# Designing a nanobody against a CoA-binding domain-containing protein

The target is a CoA-binding domain-containing protein from Bacteroidota.

Target sequence: MKKTTLVIGASLNESRYSNKAIRLLVENEINTLAIGIKEGEVSDVHICVEKELFENIDTVTLYINPIIQKGYYDYILSLKPVRVIFNPGTENNEFIEILKSNNILVEEACTLVLLSTNQYN

Starting nanobody, numbered sequentially along its chain: EVQLVESGGGLVQPGGSLTLSCAASGFTGLLLLMAWYRQAPGKKRELVAGITYNGTIYYMDSVKGRFTISRDNAKNSVYLQMNSLRAEDTAVYYCATMLLDRDVITLVWGQGTLVTVSS

All structures and binding outcomes here are computed predictions, and none has been measured.

## CDR2 and CDR3

What is the predicted effect of Y53->N, in the binder's CDR2, on binding?

Result: Negative. In the starting design, Y53 rests against P88 in a target loop. Aromatic rings suit proline, and the small, polar asparagine probably cannot replace that surface. No reliable bound structure emerges. The starting design remains the parent, meaning the best design so far, on which each new one is built.

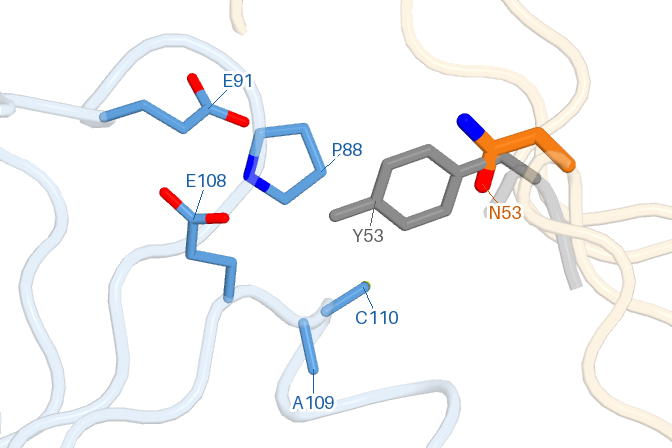
Y53->N near target P88, A109 and C110, with the old side chain gray, the new one orange and target residues blue. Here and below, any dashes link polar atoms that lie close in one sampled model; a bond that most other predictions lack is treated as absent in the text.

Would N54->H in CDR2, with M98->F and L100->T in CDR3, strengthen the binder's grip?

Result: No, the predicted grip weakens. The parent's N54 hydrogen-bonds to the backbone of target E108, M98 meets target L112, and L100 lies against target Y17 and P88. The new design cannot be placed with confidence, and no single change can be blamed.

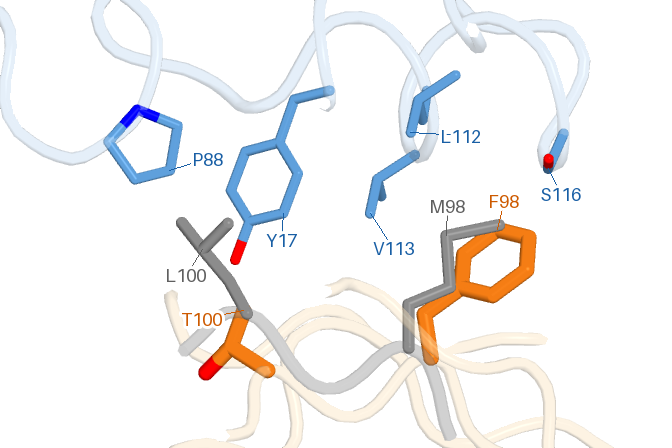
M98->F and L100->T near target Y17, P88 and L112.

Plainly, is V104->L in CDR3 predicted to help or harm binding?

Result: Neither, really. Valine touches S15 in a target loop, and leucine also reaches R16. The longer side chain seems to fit without adding much, so the parent keeps valine.

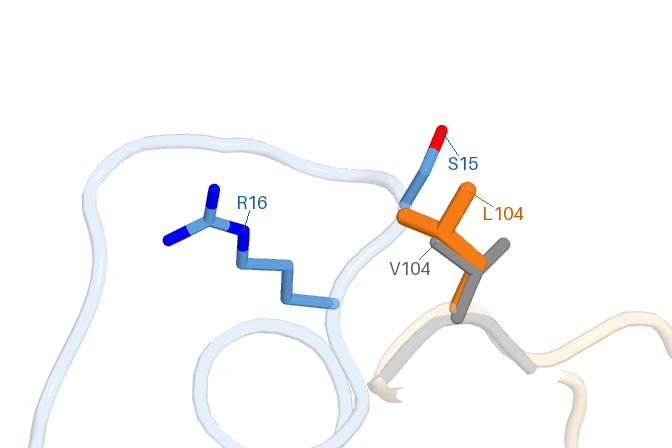
V104->L beside target S15 and R16.

Is the L100->V design predicted to bind worse than the parent?

Result: Yes, it is worse. Leucine spans target Y17 and P88, whereas the valine design has no dependable placement. Valine is also hydrophobic but is shorter, which suggests that reach matters between these two rings.

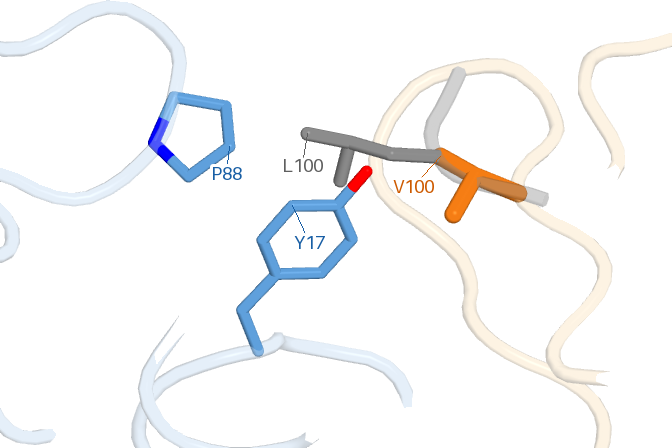
L100->V beside target Y17 and P88.

## Hydrophobic side chains in CDR1 and CDR3

Is the design with L32->Y, in CDR1, expected to keep, gain or lose binding?

Result: Likely to lose binding. L32 nestles against target loop residues P88 and C110. Tyrosine's rigid ring may be too bulky there, though the modelled complex is too uncertain to show it.

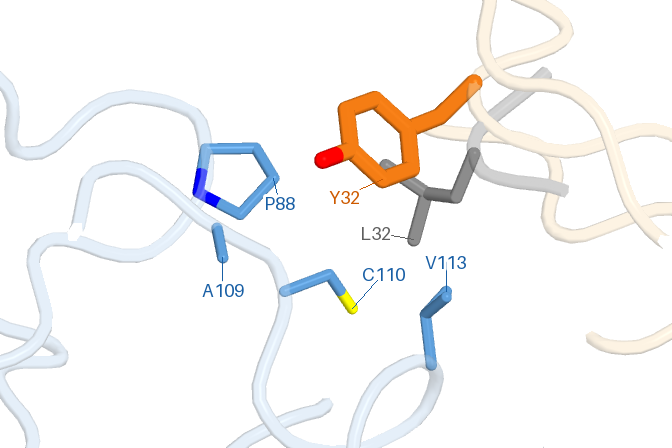
L32->Y near target P88, C110 and V113.

How does M98->I in CDR3 affect predicted binding?

Result: Negatively. Methionine leans on L112 in a target helix, and isoleucine yields no convincing bound arrangement. Both are nonpolar, so methionine's flexible, unbranched shape may be what suits this spot.

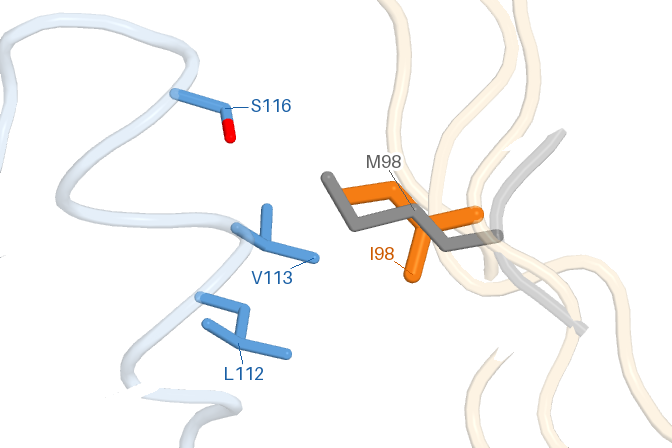
M98->I near target L112, V113 and S116.

Would V104->G tighten the binder's hold on the target?

Result: No, it is predicted to loosen it. Glycine removes the side chain that meets target S15, and the binder's position becomes uncertain. Since leucine is tolerated, this site may need some bulk, either for contact or to limit the loop's flexibility.

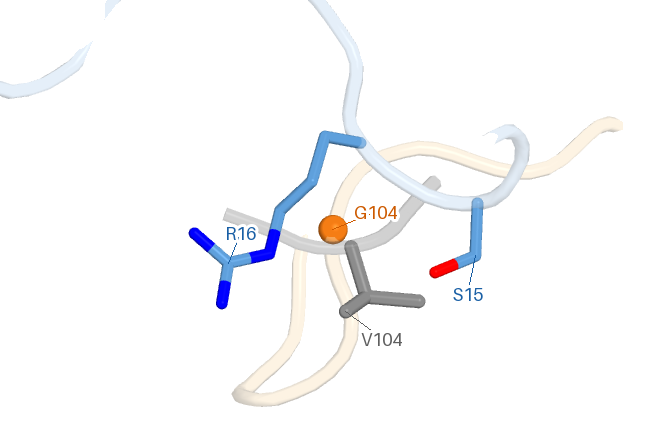
V104->G, laid onto the parent's pose, beside target S15 and R16.

## CDR2 position 56 and CDR3 positions 103 to 105

Does T56->R in CDR2 help or harm predicted binding?

Result: Helps. Threonine only grazes target Q119. Arginine lies along target L114 and Q119 and forms a salt bridge with target E107, so both its length and its positive charge plausibly contribute. This design becomes the parent.

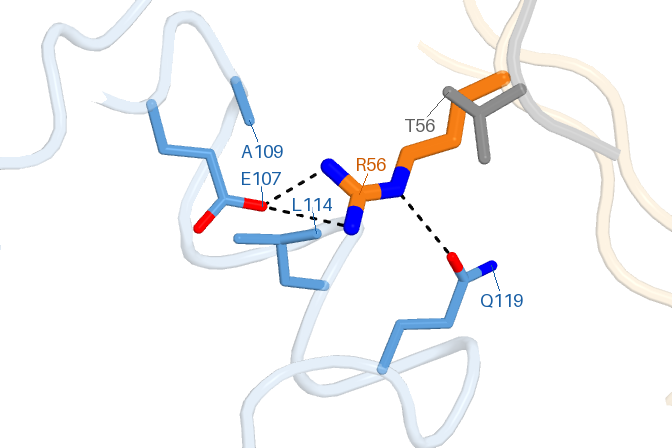
T56->R near target E107, L114 and Q119.

Is the design combining R56->Y with the CDR3 changes D103->Y and V104->Q expected to bind worse than the parent?

Result: Yes, far worse. Tyrosine cannot reproduce R56's salt bridge with target E107. The parent also uses D103 for contact and a backbone hydrogen bond with target Y17, and V104 for contact with target S15. Without a trustworthy new structure, the three effects cannot be separated.

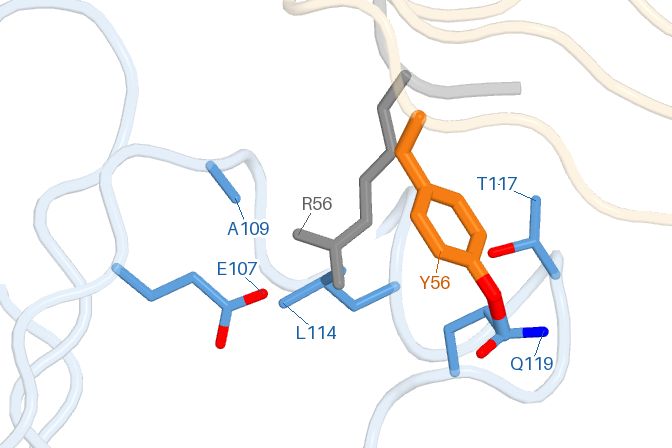
R56->Y near target E107, L114 and Q119.

Should we expect I105->Y in CDR3 to keep, gain or lose binding?

Result: Likely to lose binding. I105 sits among target Y17, K20 and L112, while its backbone hydrogen-bonds to that of target S15. Tyrosine gives no clear binding mode, perhaps because its ring overfills this space.

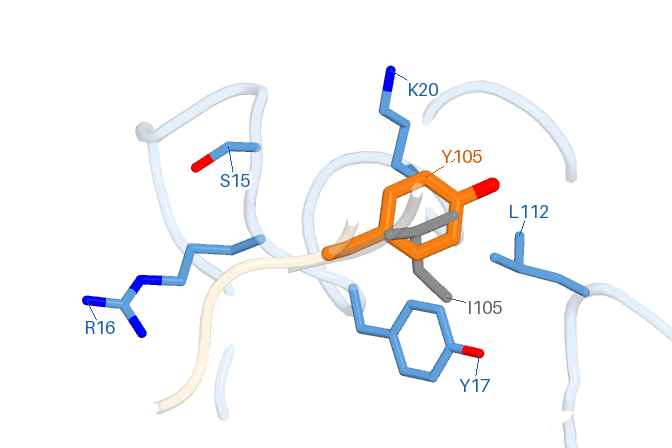
I105->Y among target S15, Y17, K20 and L112.

## CDR1 position 32

What is the computed effect of L32->N on binding?

Result: Strongly negative. A polar amide replaces the leucine that covers target P88 and C110, and the binder is no longer placed reliably. Together with the tyrosine design, this suggests a preference for a medium-sized nonpolar side chain.

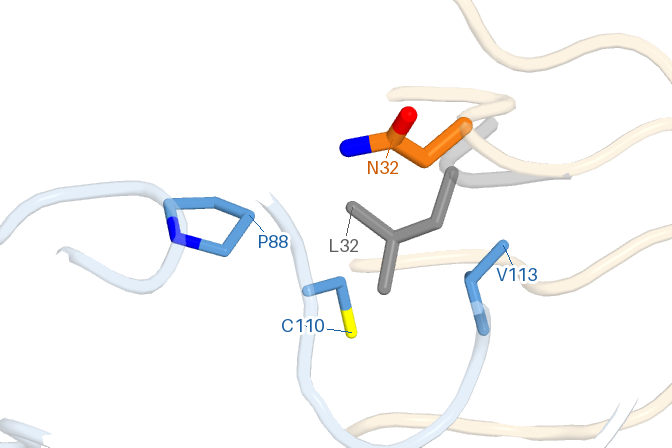
L32->N, laid onto the parent's pose, near target P88, C110 and V113.

## Along CDR2 and across to CDR3

Would Y58->Q in CDR2 strengthen the grip on the target?

Result: No, the modelled grip is weaker. Tyrosine presses against target T117 and Q119. Glutamine keeps the first contact and turns the second into a hydrogen bond, which apparently does not repay the lost packing.

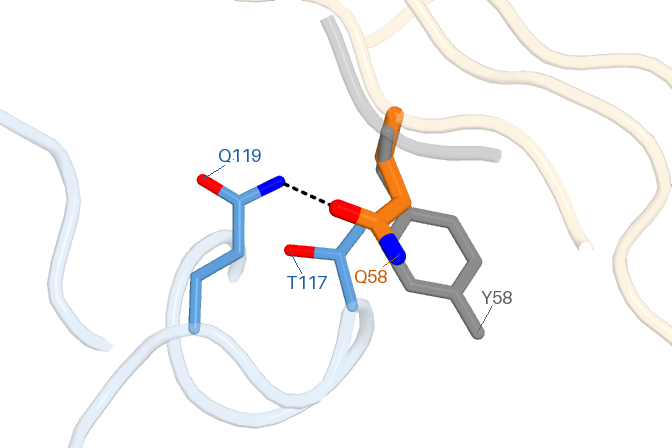
Y58->Q beside target T117 and Q119.

Put plainly, is R56->I expected to help or harm binding?

Result: Harm. Isoleucine loses the salt bridge with target E107 and the contact with L114, and only brushes Q119. Like the original threonine, it is uncharged and probably too short to engage this patch.

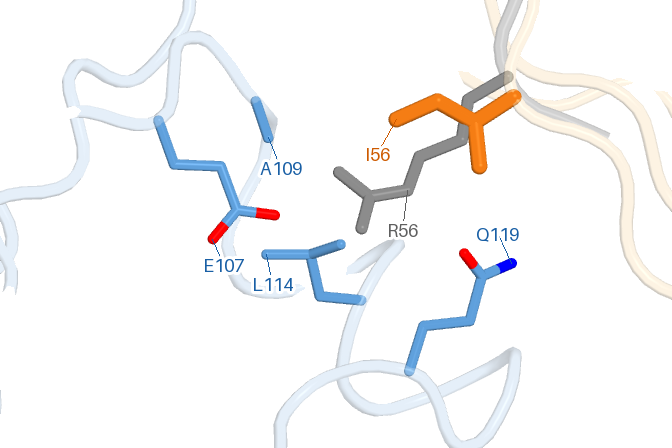
R56->I near target E107, L114 and Q119.

Is the design with R56->A, I57->V and I105->V predicted to bind worse than the parent?

Result: No, it is about equivalent. A56 gives up arginine's contacts, and V57 loses a faint touch on target Q119. V105 keeps the backbone bond to target S15 and the packing against Y17, K20 and L112. The contacts do not explain why losing arginine is tolerated here, though another change may compensate. The parent stays as it is.

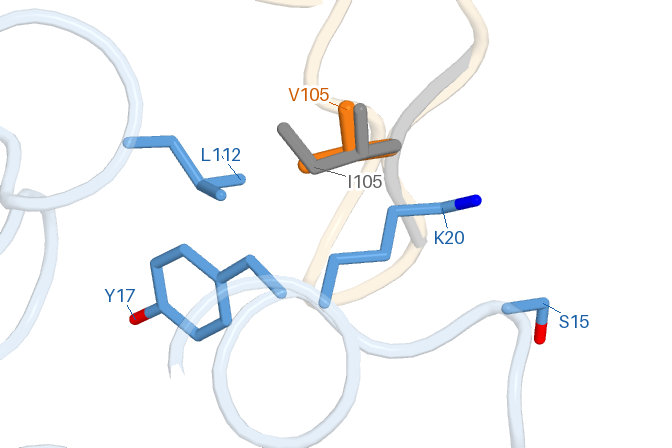
I105->V among target S15, Y17, K20 and L112.

What effect does T52->A in CDR2 have on predicted binding?

Result: Strongly positive. Both threonine and alanine only skim V113 on a target helix, but the backbone of binder I57 gains a hydrogen bond to target Q119. The smaller side chain may let CDR2 settle more favorably against the target. This design, carrying A52 and R56, becomes the parent.

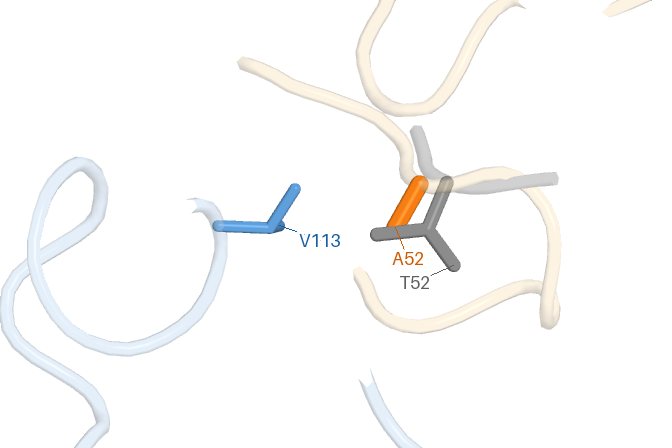
T52->A beside target V113.

Would N54->Q in CDR2 give the binder a firmer grip?

Result: No, predicted binding is far weaker. Asparagine's hydrogen bond to the backbone of target E108 disappears, leaving glutamine in marginal contact with E108 and A109. The amide is the same, so one extra carbon probably carries it out of position.

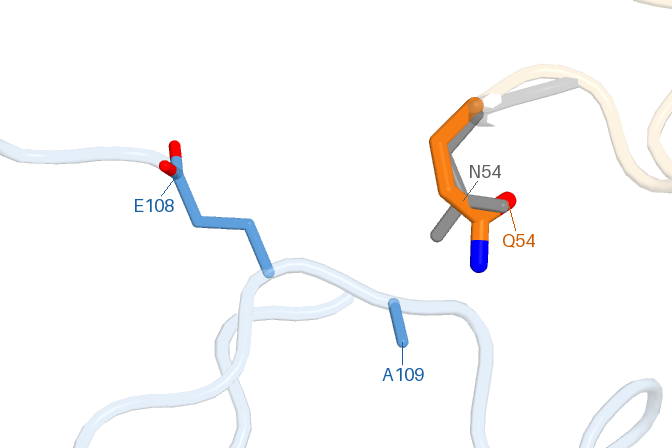
N54->Q beside target E108 and A109.

Taken together, do I57->T, Y58->K and I105->V help or harm predicted binding?

Result: They help. T57 preserves the backbone hydrogen bond to target Q119, and V105 preserves isoleucine's contacts. K58 lies against target T117 and Q119, whereas this parent's tyrosine meets only T117. That added packing may contribute, but none of these changes is tested alone. All three pass into the new parent.

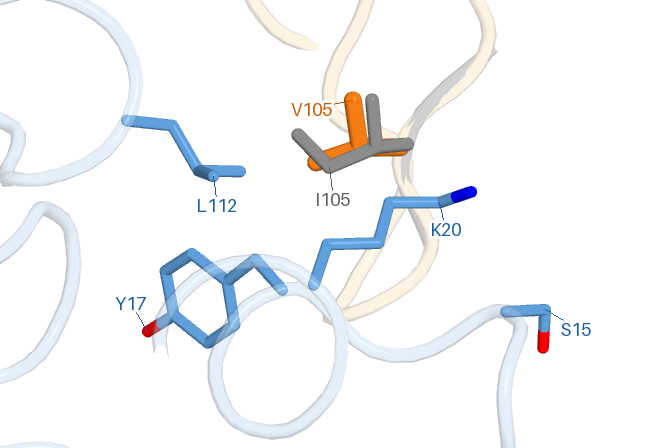
I105->V near target S15, Y17, K20 and L112.

Is the design with D103->W, in CDR3, expected to keep, gain or lose binding?

Result: Likely to lose a great deal. Aspartate contacts target R16 and Y17, forming a salt bridge with the first and a backbone-to-backbone hydrogen bond with the second. Tryptophan leaves no well-defined complex, possibly because it removes the charge and adds bulk where the backbones meet.

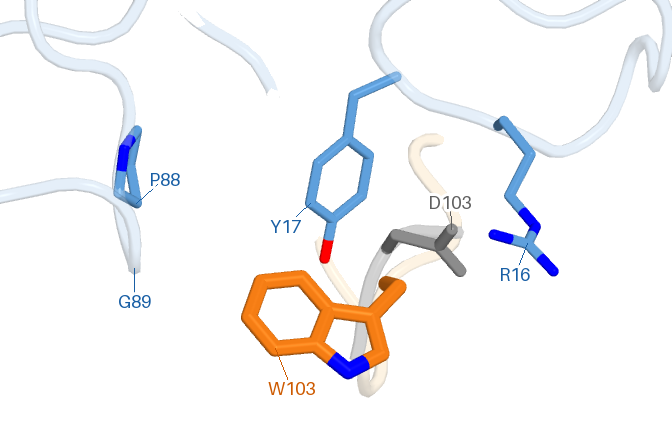
D103->W near target R16, Y17 and P88.

## The whole interface

The best design carries T52->A, T56->R, I57->T, Y58->K and I105->V. It is predicted to bind far better than the starting design, and its interface is modelled with confidence.

Final sequence: EVQLVESGGGLVQPGGSLTLSCAASGFTGLLLLMAWYRQAPGKKRELVAGIAYNGRTKYMDSVKGRFTISRDNAKNSVYLQMNSLRAEDTAVYYCATMLLDRDVVTLVWGQGTLVTVSS

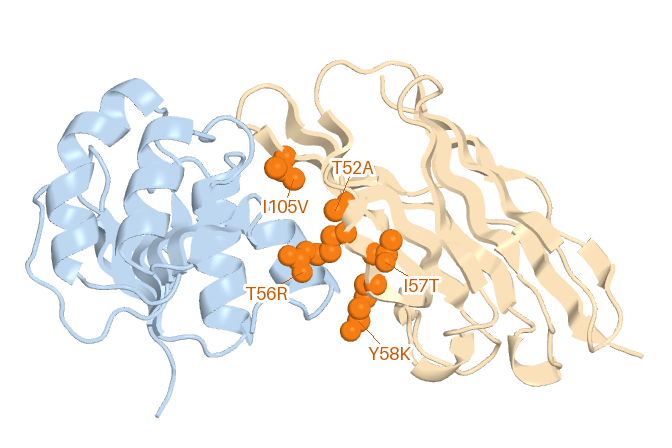
The final complex, with the target pale blue, the binder pale orange and side chains that differ from the start as orange spheres.

The predictions favor a binder that surrounds target P88 with hydrophobic side chains: leucines at binder positions 30, 32 and 100, and tyrosine at 53. Binder L33 and L47, which are never varied, add packing at target T117. Methionine is preferred to isoleucine at binder position 98, although it is not among the final design's clear contacts.

In CDR2, they favor a small alanine at 52, asparagine at 54 for the backbone of target E108, and arginine at 56 for target E107, though one combination does about as well without that arginine. Binder T57 and K58, favored together with V105, engage target Q119 through a backbone hydrogen bond and packing.

In CDR3, they favor aspartate at 103 opposite target R16, valine or leucine at 104, and a compact valine or isoleucine at 105, with backbone hydrogen bonds to target S15 and Y17.

On the binder, they argue against large aromatic rings at 32, 103 and 105, asparagine at 32 or 53, glutamine at 54 or 58, isoleucine at 56, a shorter side chain at 100 and glycine at 104.